Researcher: The target is a spore coat protein from Bacillales: MKNNGLAMHETLDVHEMLTFKNVCCTKSATMQALVSDPDLQALLQQDVQVSKKHIQELQGLLSRANLQ

The starting nanobody, numbered sequentially along its chain, is: QVQLQESGGGLVQPGGSLRLSCAASGFTLDNYSLYWVRQAPGEGREWVSVIIVPDGEIYYADSVKGRFTIARDNVKNTLYLLMDSLKSDDTAVYYCAALVVNYYNGDPTQHWGQGTQVTVSS

Predicted starting complex, target first:
Amino acid sequence: MKNNGLAMHETLDVHEMLTFKNVCCTKSATMQALVSDPDLQALLQQDVQVSKKHIQELQGLLSRANLQ
Amino acid sequence: QVQLQESGGGLVQPGGSLRLSCAASGFTLDNYSLYWVRQAPGEGREWVSVIIVPDGEIYYADSVKGRFTIARDNVKNTLYLLMDSLKSDDTAVYYCAALVVNYYNGDPTQHWGQGTQVTVSS
């Protein structure tokens, strides 16, 4: 059961994480356009790319939950 | 259709003031990070000021601190840049921009205006 789907509280937790990730990723993408330090710029670029993958993975979990 | 339209540029004497407007259509500004950049002839784009989500934190480039003010009017769906104490170095095309990360796929979405010319000369 839990391996093939999300419990109700887990579905709610995923929605909360998506909201948080979306806001944080938007901030990092904005800051990437503003900073000039090359090391910080590289960290922000990496953060945006990792966050995109996490958003897609969390959306995938929600799609699996909806099917059940 | 999504569009940002700048206006309010023009010719002004050193020490003068201008207010730039950036009207959004086809989307609302309230969830976007919003910023102004400028590009002088033969140079790259230089950021000027930004309002960053989610807190609405405001930052200015060192070159404009104390002289420029960024503001957002969500009712009019318009971003503003109030420029005071203008100098010849402020001569540039000014662009507004809006950025958000798509909630469903994580892609950054960025919209740009067409630009408005500001010329500071005696």

Modeller: All structures here are computed, and every effect on binding is a prediction, not a measurement.

Researcher: What does Y to E at position 32, in the binder's CDR1, do?

Modeller: It is expected to hurt. Y32 has no stable target contact, yet the mutant cannot be placed reliably. The ring may support the loop itself.

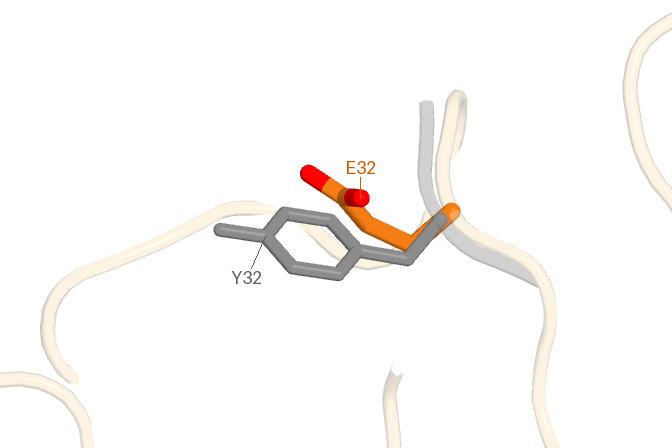
Y to E at position 32, overlaid on the earlier pose, with the old side chain gray, the new orange, and no target residue (otherwise blue) near enough to draw. The close-ups each come from a single predicted structure, whose polar contacts are dashed; only those that persist from model to model count as bonds in the text.

Researcher: And S to Y at position 33?

Modeller: Predicted affinity decreases. S33 hydrogen-bonds to target T30 and sits against it, whereas tyrosine leaves the binding mode uncertain, perhaps for lack of room.

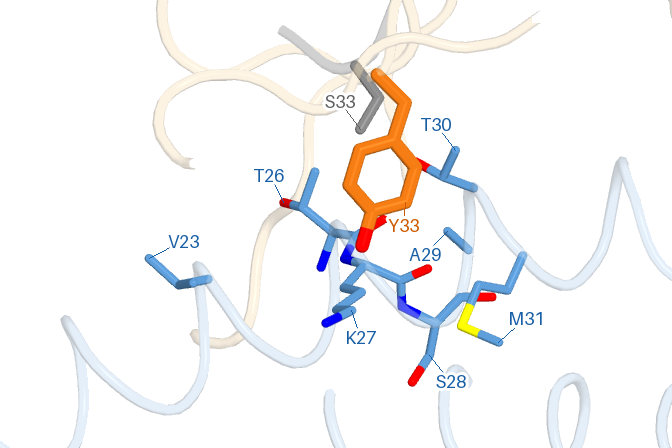
S to Y at position 33, overlaid on the earlier pose near target T26, K27 and T30.

Researcher: Y to F at position 35, also in CDR1?

Modeller: That is predicted to be neutral, so the baseline stays. Y35 only grazes target A33 and F35 makes no lasting contact, suggesting the hydroxyl adds little.

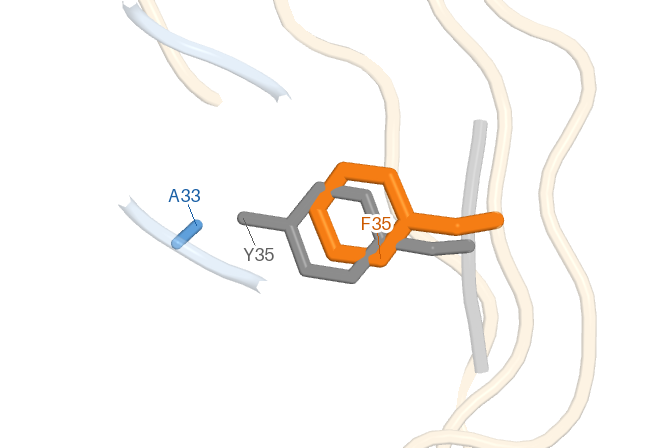
Y to F at position 35, with target A33.

Researcher: In CDR3, what about Y to S at position 104?

Modeller: The modelled interaction gets weaker. Y104 brushes target I55 and Q59, and serine gives no dependable pose. Such light contacts do not readily explain the loss.

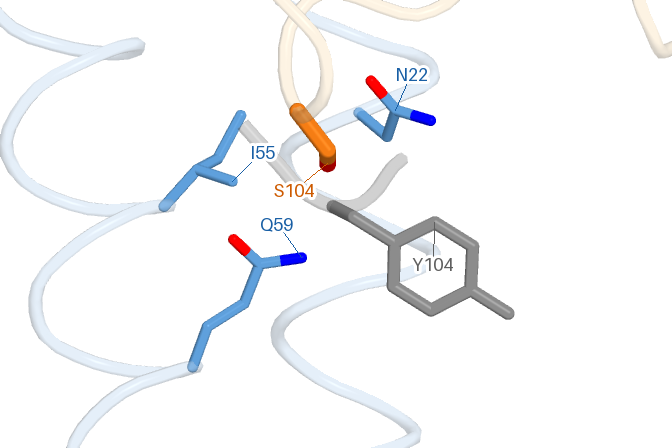
Y to S at position 104, with target N22, I55 and Q59.

Researcher: Suppose Y to F at position 35 comes with N to T at position 105.

Modeller: The pair is predicted to boost binding and becomes the baseline. F35 now rests against target T30 and L34. T105 keeps the backbone hydrogen bond to target Q56, while binder V101 loses its bond to target T26. Since F35 alone is neutral, the gain probably comes from T105 or the combination.

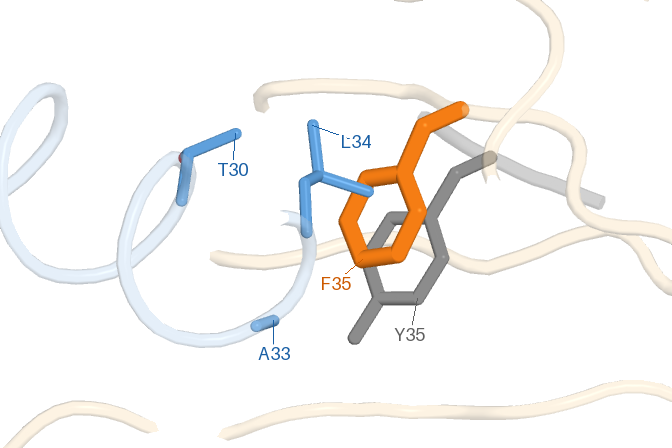
Y to F at position 35, with target T30, A33 and L34.

Researcher: V to S at position 101, with T to Q at position 105?

Modeller: Predicted affinity decreases sharply, and no reliable pose emerges. V101 lies against target C25 and T26, with a backbone hydrogen bond to target N22, and T105 bonds to target Q56. Serine may sacrifice nonpolar packing, but either replacement could be responsible.

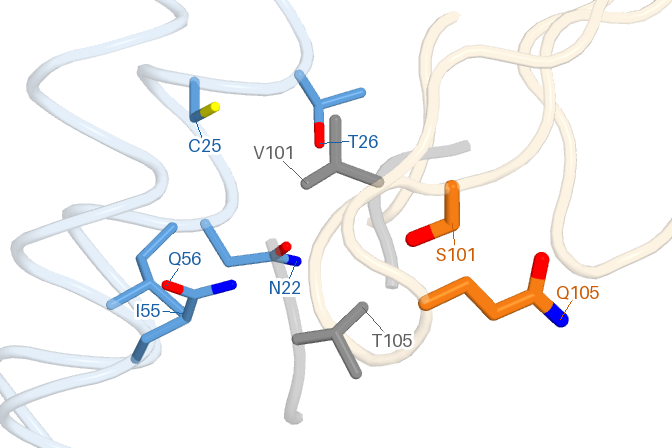
V to S at position 101 and T to Q at position 105, with target C25, T26 and Q56.

Researcher: L to T at position 99, with V to F at position 101?

Modeller: This is expected to hurt badly. L99 covers target A29 and V101 covers target C25 and T26, while the mutant's placement is uncertain. Threonine may underfill one site, or phenylalanine overfill the other.

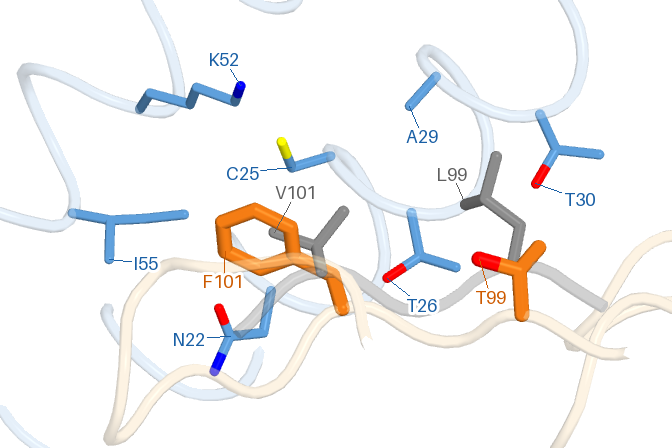
L to T at position 99 and V to F at position 101, with target C25, T26 and A29.

Researcher: How about Y to L at position 103 and P to V at position 108?

Modeller: The modelled interaction gets much weaker, with no trustworthy pose. Y103 meets target L18 and makes a backbone hydrogen bond to target Q59, while P108 skims target A29 and V48. Losing either aromatic surface or proline's rigidity could unsettle CDR3.

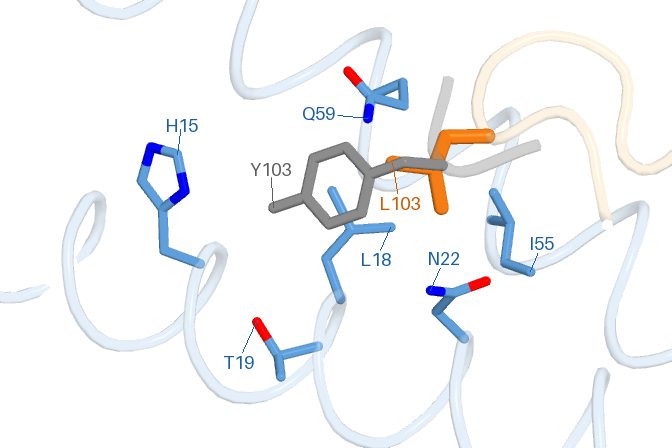
Y to L at position 103, with target L18, N22 and Q59.

Researcher: N to L at position 102, plus G to V at position 106?

Modeller: Together they are predicted to be strongly deleterious. N102 lightly touches target N22, as G106 does target C25, K52 and I55. The mutant has no clear placement, perhaps because the loop changes shape.

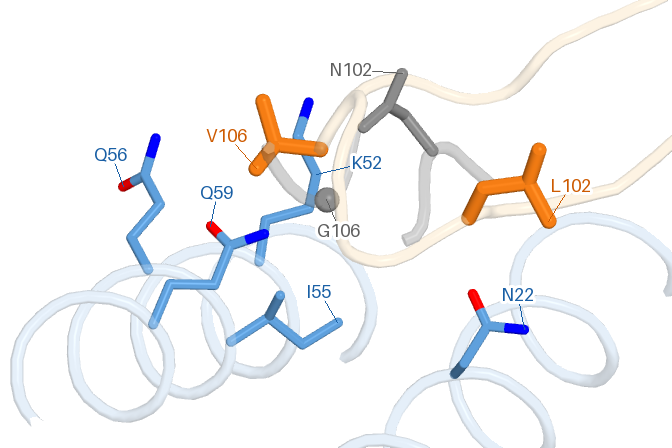
N to L at position 102 and G to V at position 106, with target N22, K52 and I55.

Researcher: And G to L at position 106 alone?

Modeller: Predicted affinity again decreases steeply, and the pose is unresolved. Glycine fits tight spaces and allows unusual backbone angles, and either property might be needed beside target K52 and I55.

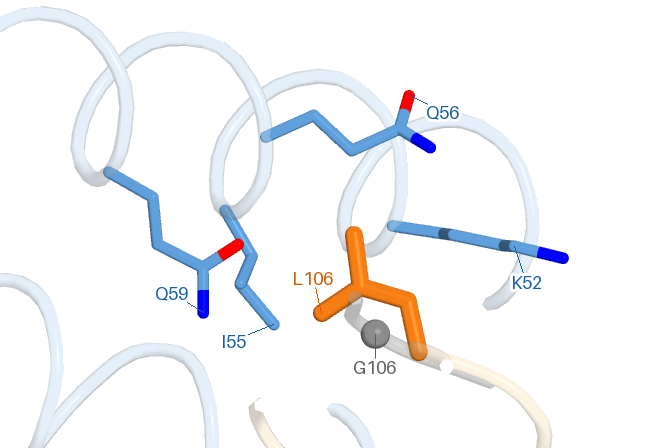
G to L at position 106, with target K52, I55 and Q56.

Researcher: Y to T at position 104, with Q to L at position 110?

Modeller: This mutant is predicted to diminish binding. Position 104 still grazes target I55 and Q59, and position 110 target A33, so the contacts offer no explanation.

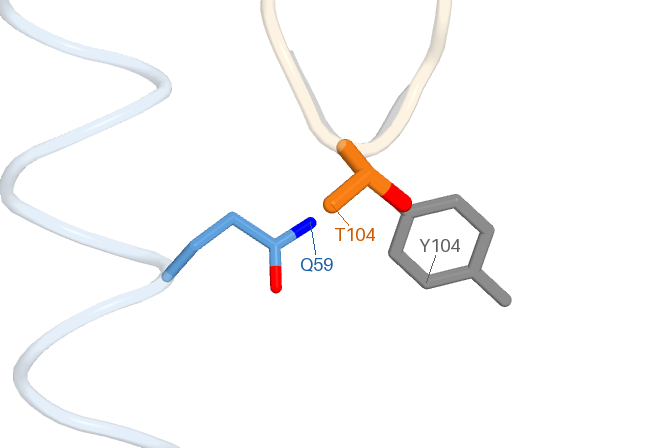
Y to T at position 104, with target Q59.

Researcher: F to Y at position 35, with V to P at position 100?

Modeller: The modelled interaction gets far weaker. F35 lies against target T30 and L34, V100 has no persistent contact, and the mutant cannot be positioned with confidence. Proline could distort CDR3, though its effect is not isolated.

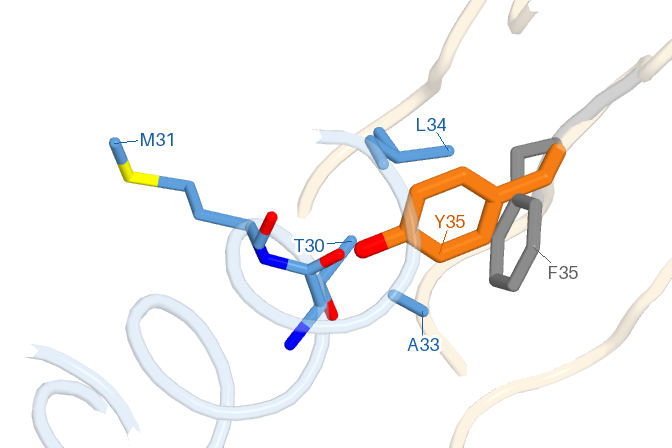
F to Y at position 35, overlaid on the earlier pose near target T30, A33 and L34.

Researcher: What does Q to W at position 110, late in CDR3, do?

Modeller: It is expected to help, and joins the baseline. Glutamine hardly reaches target A33, whereas tryptophan settles against it, plausibly covering the methyl group with its broad ring. Binder I52 also gains contact with target T30 and L34, and binder V53 with target T26.

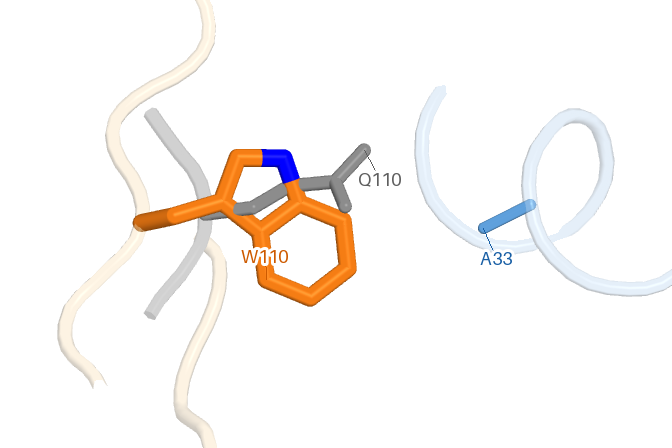
Q to W at position 110, with target A33.

Researcher: L to S at position 29 in CDR1, with E to D at position 57 in CDR2?

Modeller: Predicted affinity increases, and both are carried forward. Position 29 has no steady contact either way, and D57 keeps the salt bridge to target K27. Binder D55 now also pairs with that lysine, while binder N31 and P54 gain contact with target N22 and T26, respectively. Binder I52, V53 and L99 lose some packing. The extra charge pairing may contribute.

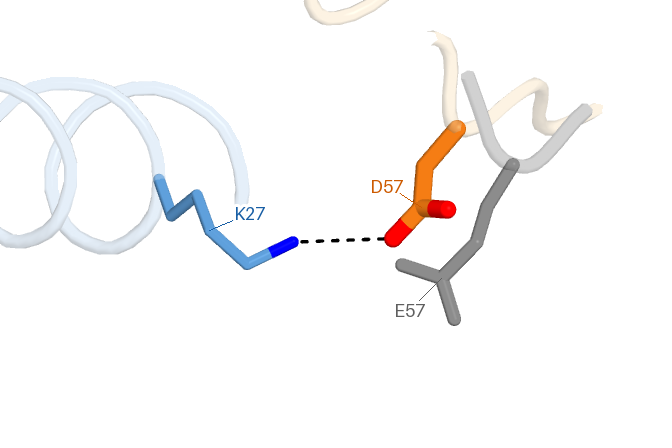
E to D at position 57, with target K27.

Researcher: F to Y at position 35, with D to E at position 57?

Modeller: That combination is predicted to be deleterious. E57 retains the bridge to target K27. Y35 keeps contact with target T30 and A33, adding target L34 and a hydrogen bond to T30's backbone. Binder P108 loses target A29, but the contacts give no clear cause.

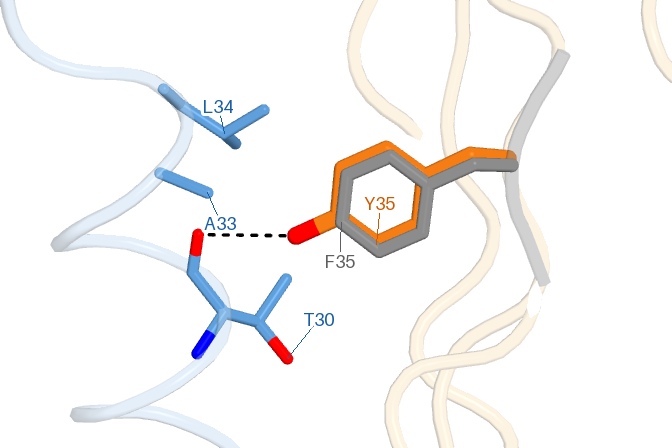
F to Y at position 35, with target T30, A33 and L34.

Researcher: F to T at position 35?

Modeller: It is predicted to diminish binding. The ring's contacts with target T30 and A33 disappear, probably because threonine is too short. Gains elsewhere, including a hydrogen bond from binder N31 to target N22, apparently do not compensate.

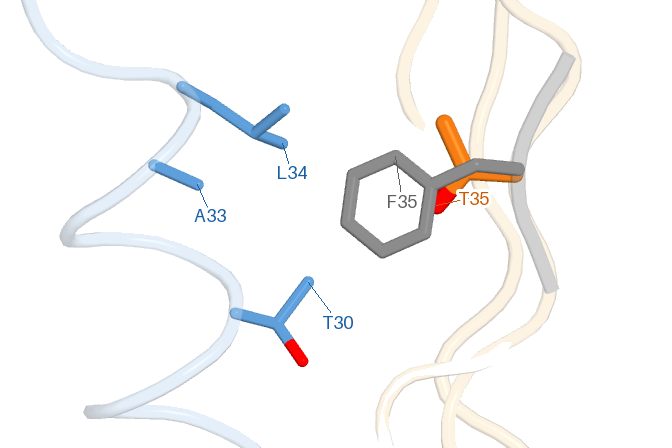
F to T at position 35, with target T30, A33 and L34.

Researcher: D to I at position 55, in CDR2?

Modeller: Predicted affinity is about unchanged, so D55 stays. Isoleucine gives up the salt bridge and only brushes target V23 and K27. Binder Y59 gains a hydrogen bond to that lysine, which, alongside binder D57, may cover the loss.

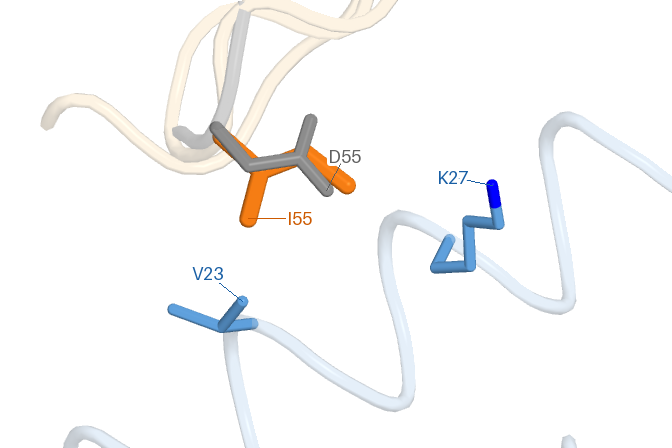
D to I at position 55, with target V23 and K27.

Researcher: S to N at position 33?

Modeller: This is expected to hurt greatly. N33 keeps serine's contacts with target T30 and adds a hydrogen bond to target T26's backbone. However, binder F35 loses target A33 and binder P108 loses target A29. As with tyrosine, extra bulk may wedge the surfaces apart.

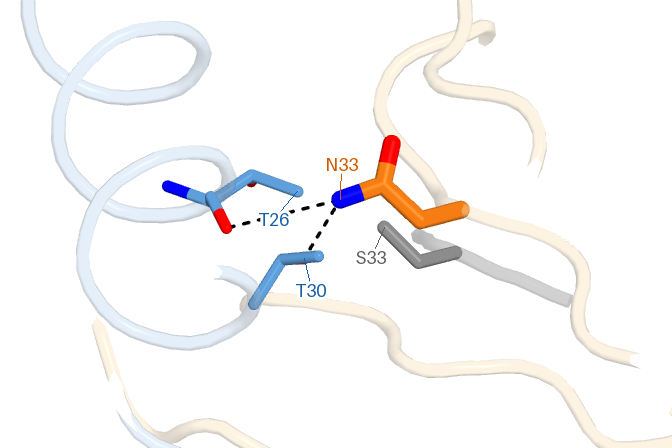
S to N at position 33, with target T26 and T30.

Researcher: D to E at position 57 by itself?

Modeller: It is predicted to be neutral, and D57 stays. Either acid bridges to target K27. This implicates Y35 in the loss seen when it accompanies E57. It also suggests that S29 drives the gain it shares with D57, despite having no steady target contact.

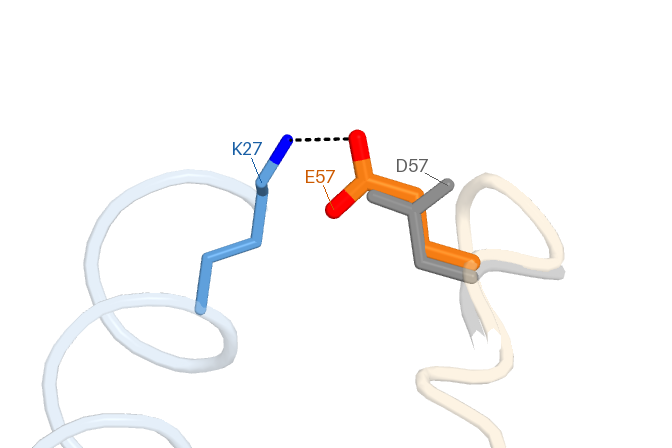
D to E at position 57, with target K27.

Researcher: Which design is best overall?

Modeller: The baseline carrying S29, F35, D57, T105 and W110. Its modelled interface is confident, and its predicted binding is far better than the starting nanobody's: QVQLQESGGGLVQPGGSLRLSCAASGFTSDNYSLFWVRQAPGEGREWVSVIIVPDGDIYYADSVKGRFTIARDNVKNTLYLLMDSLKSDDTAVYYCAALVVNYYTGDPTWHWGQGTQVTVSS

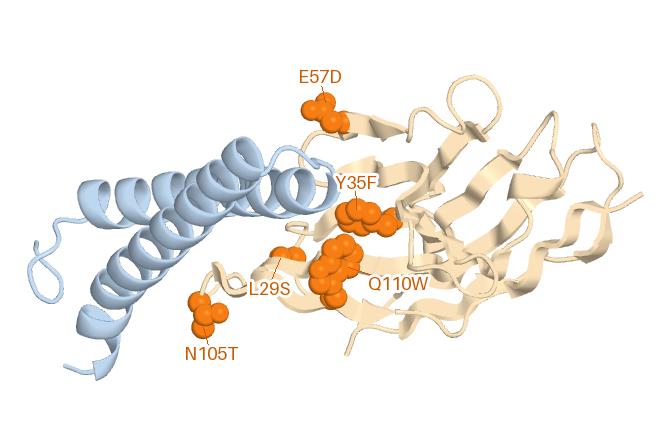
The final complex, with the target pale blue, the binder pale orange and side chains that differ from the start as orange spheres.

Researcher: What does this target want from a binder?

Modeller: The predictions favor nonpolar cover for the helical surface around target T30, A33 and L34, supplied by binder F35 and W110 alongside W47, V50, I52 and Y59. They favor a small serine at binder position 33, hydrogen-bonded to target T30. Either acid at binder position 57 suits target K27, while a second at 55 appears dispensable.

In CDR3, they favor keeping L99, V101 and P108 against target C25, T26 and A29, plus tyrosines at 103 and 104, though much of that evidence comes from paired replacements. Binder T105 makes a backbone hydrogen bond to target Q56, and binder D107, never varied, pairs with target K52. Away from the contacts, binder Y32 and probably S29 are preferred.

The predictions argue against bulk at binder positions 33 and 106, small polar residues at 35 and 104, and hydrogen bonds gained at the expense of neighboring packing.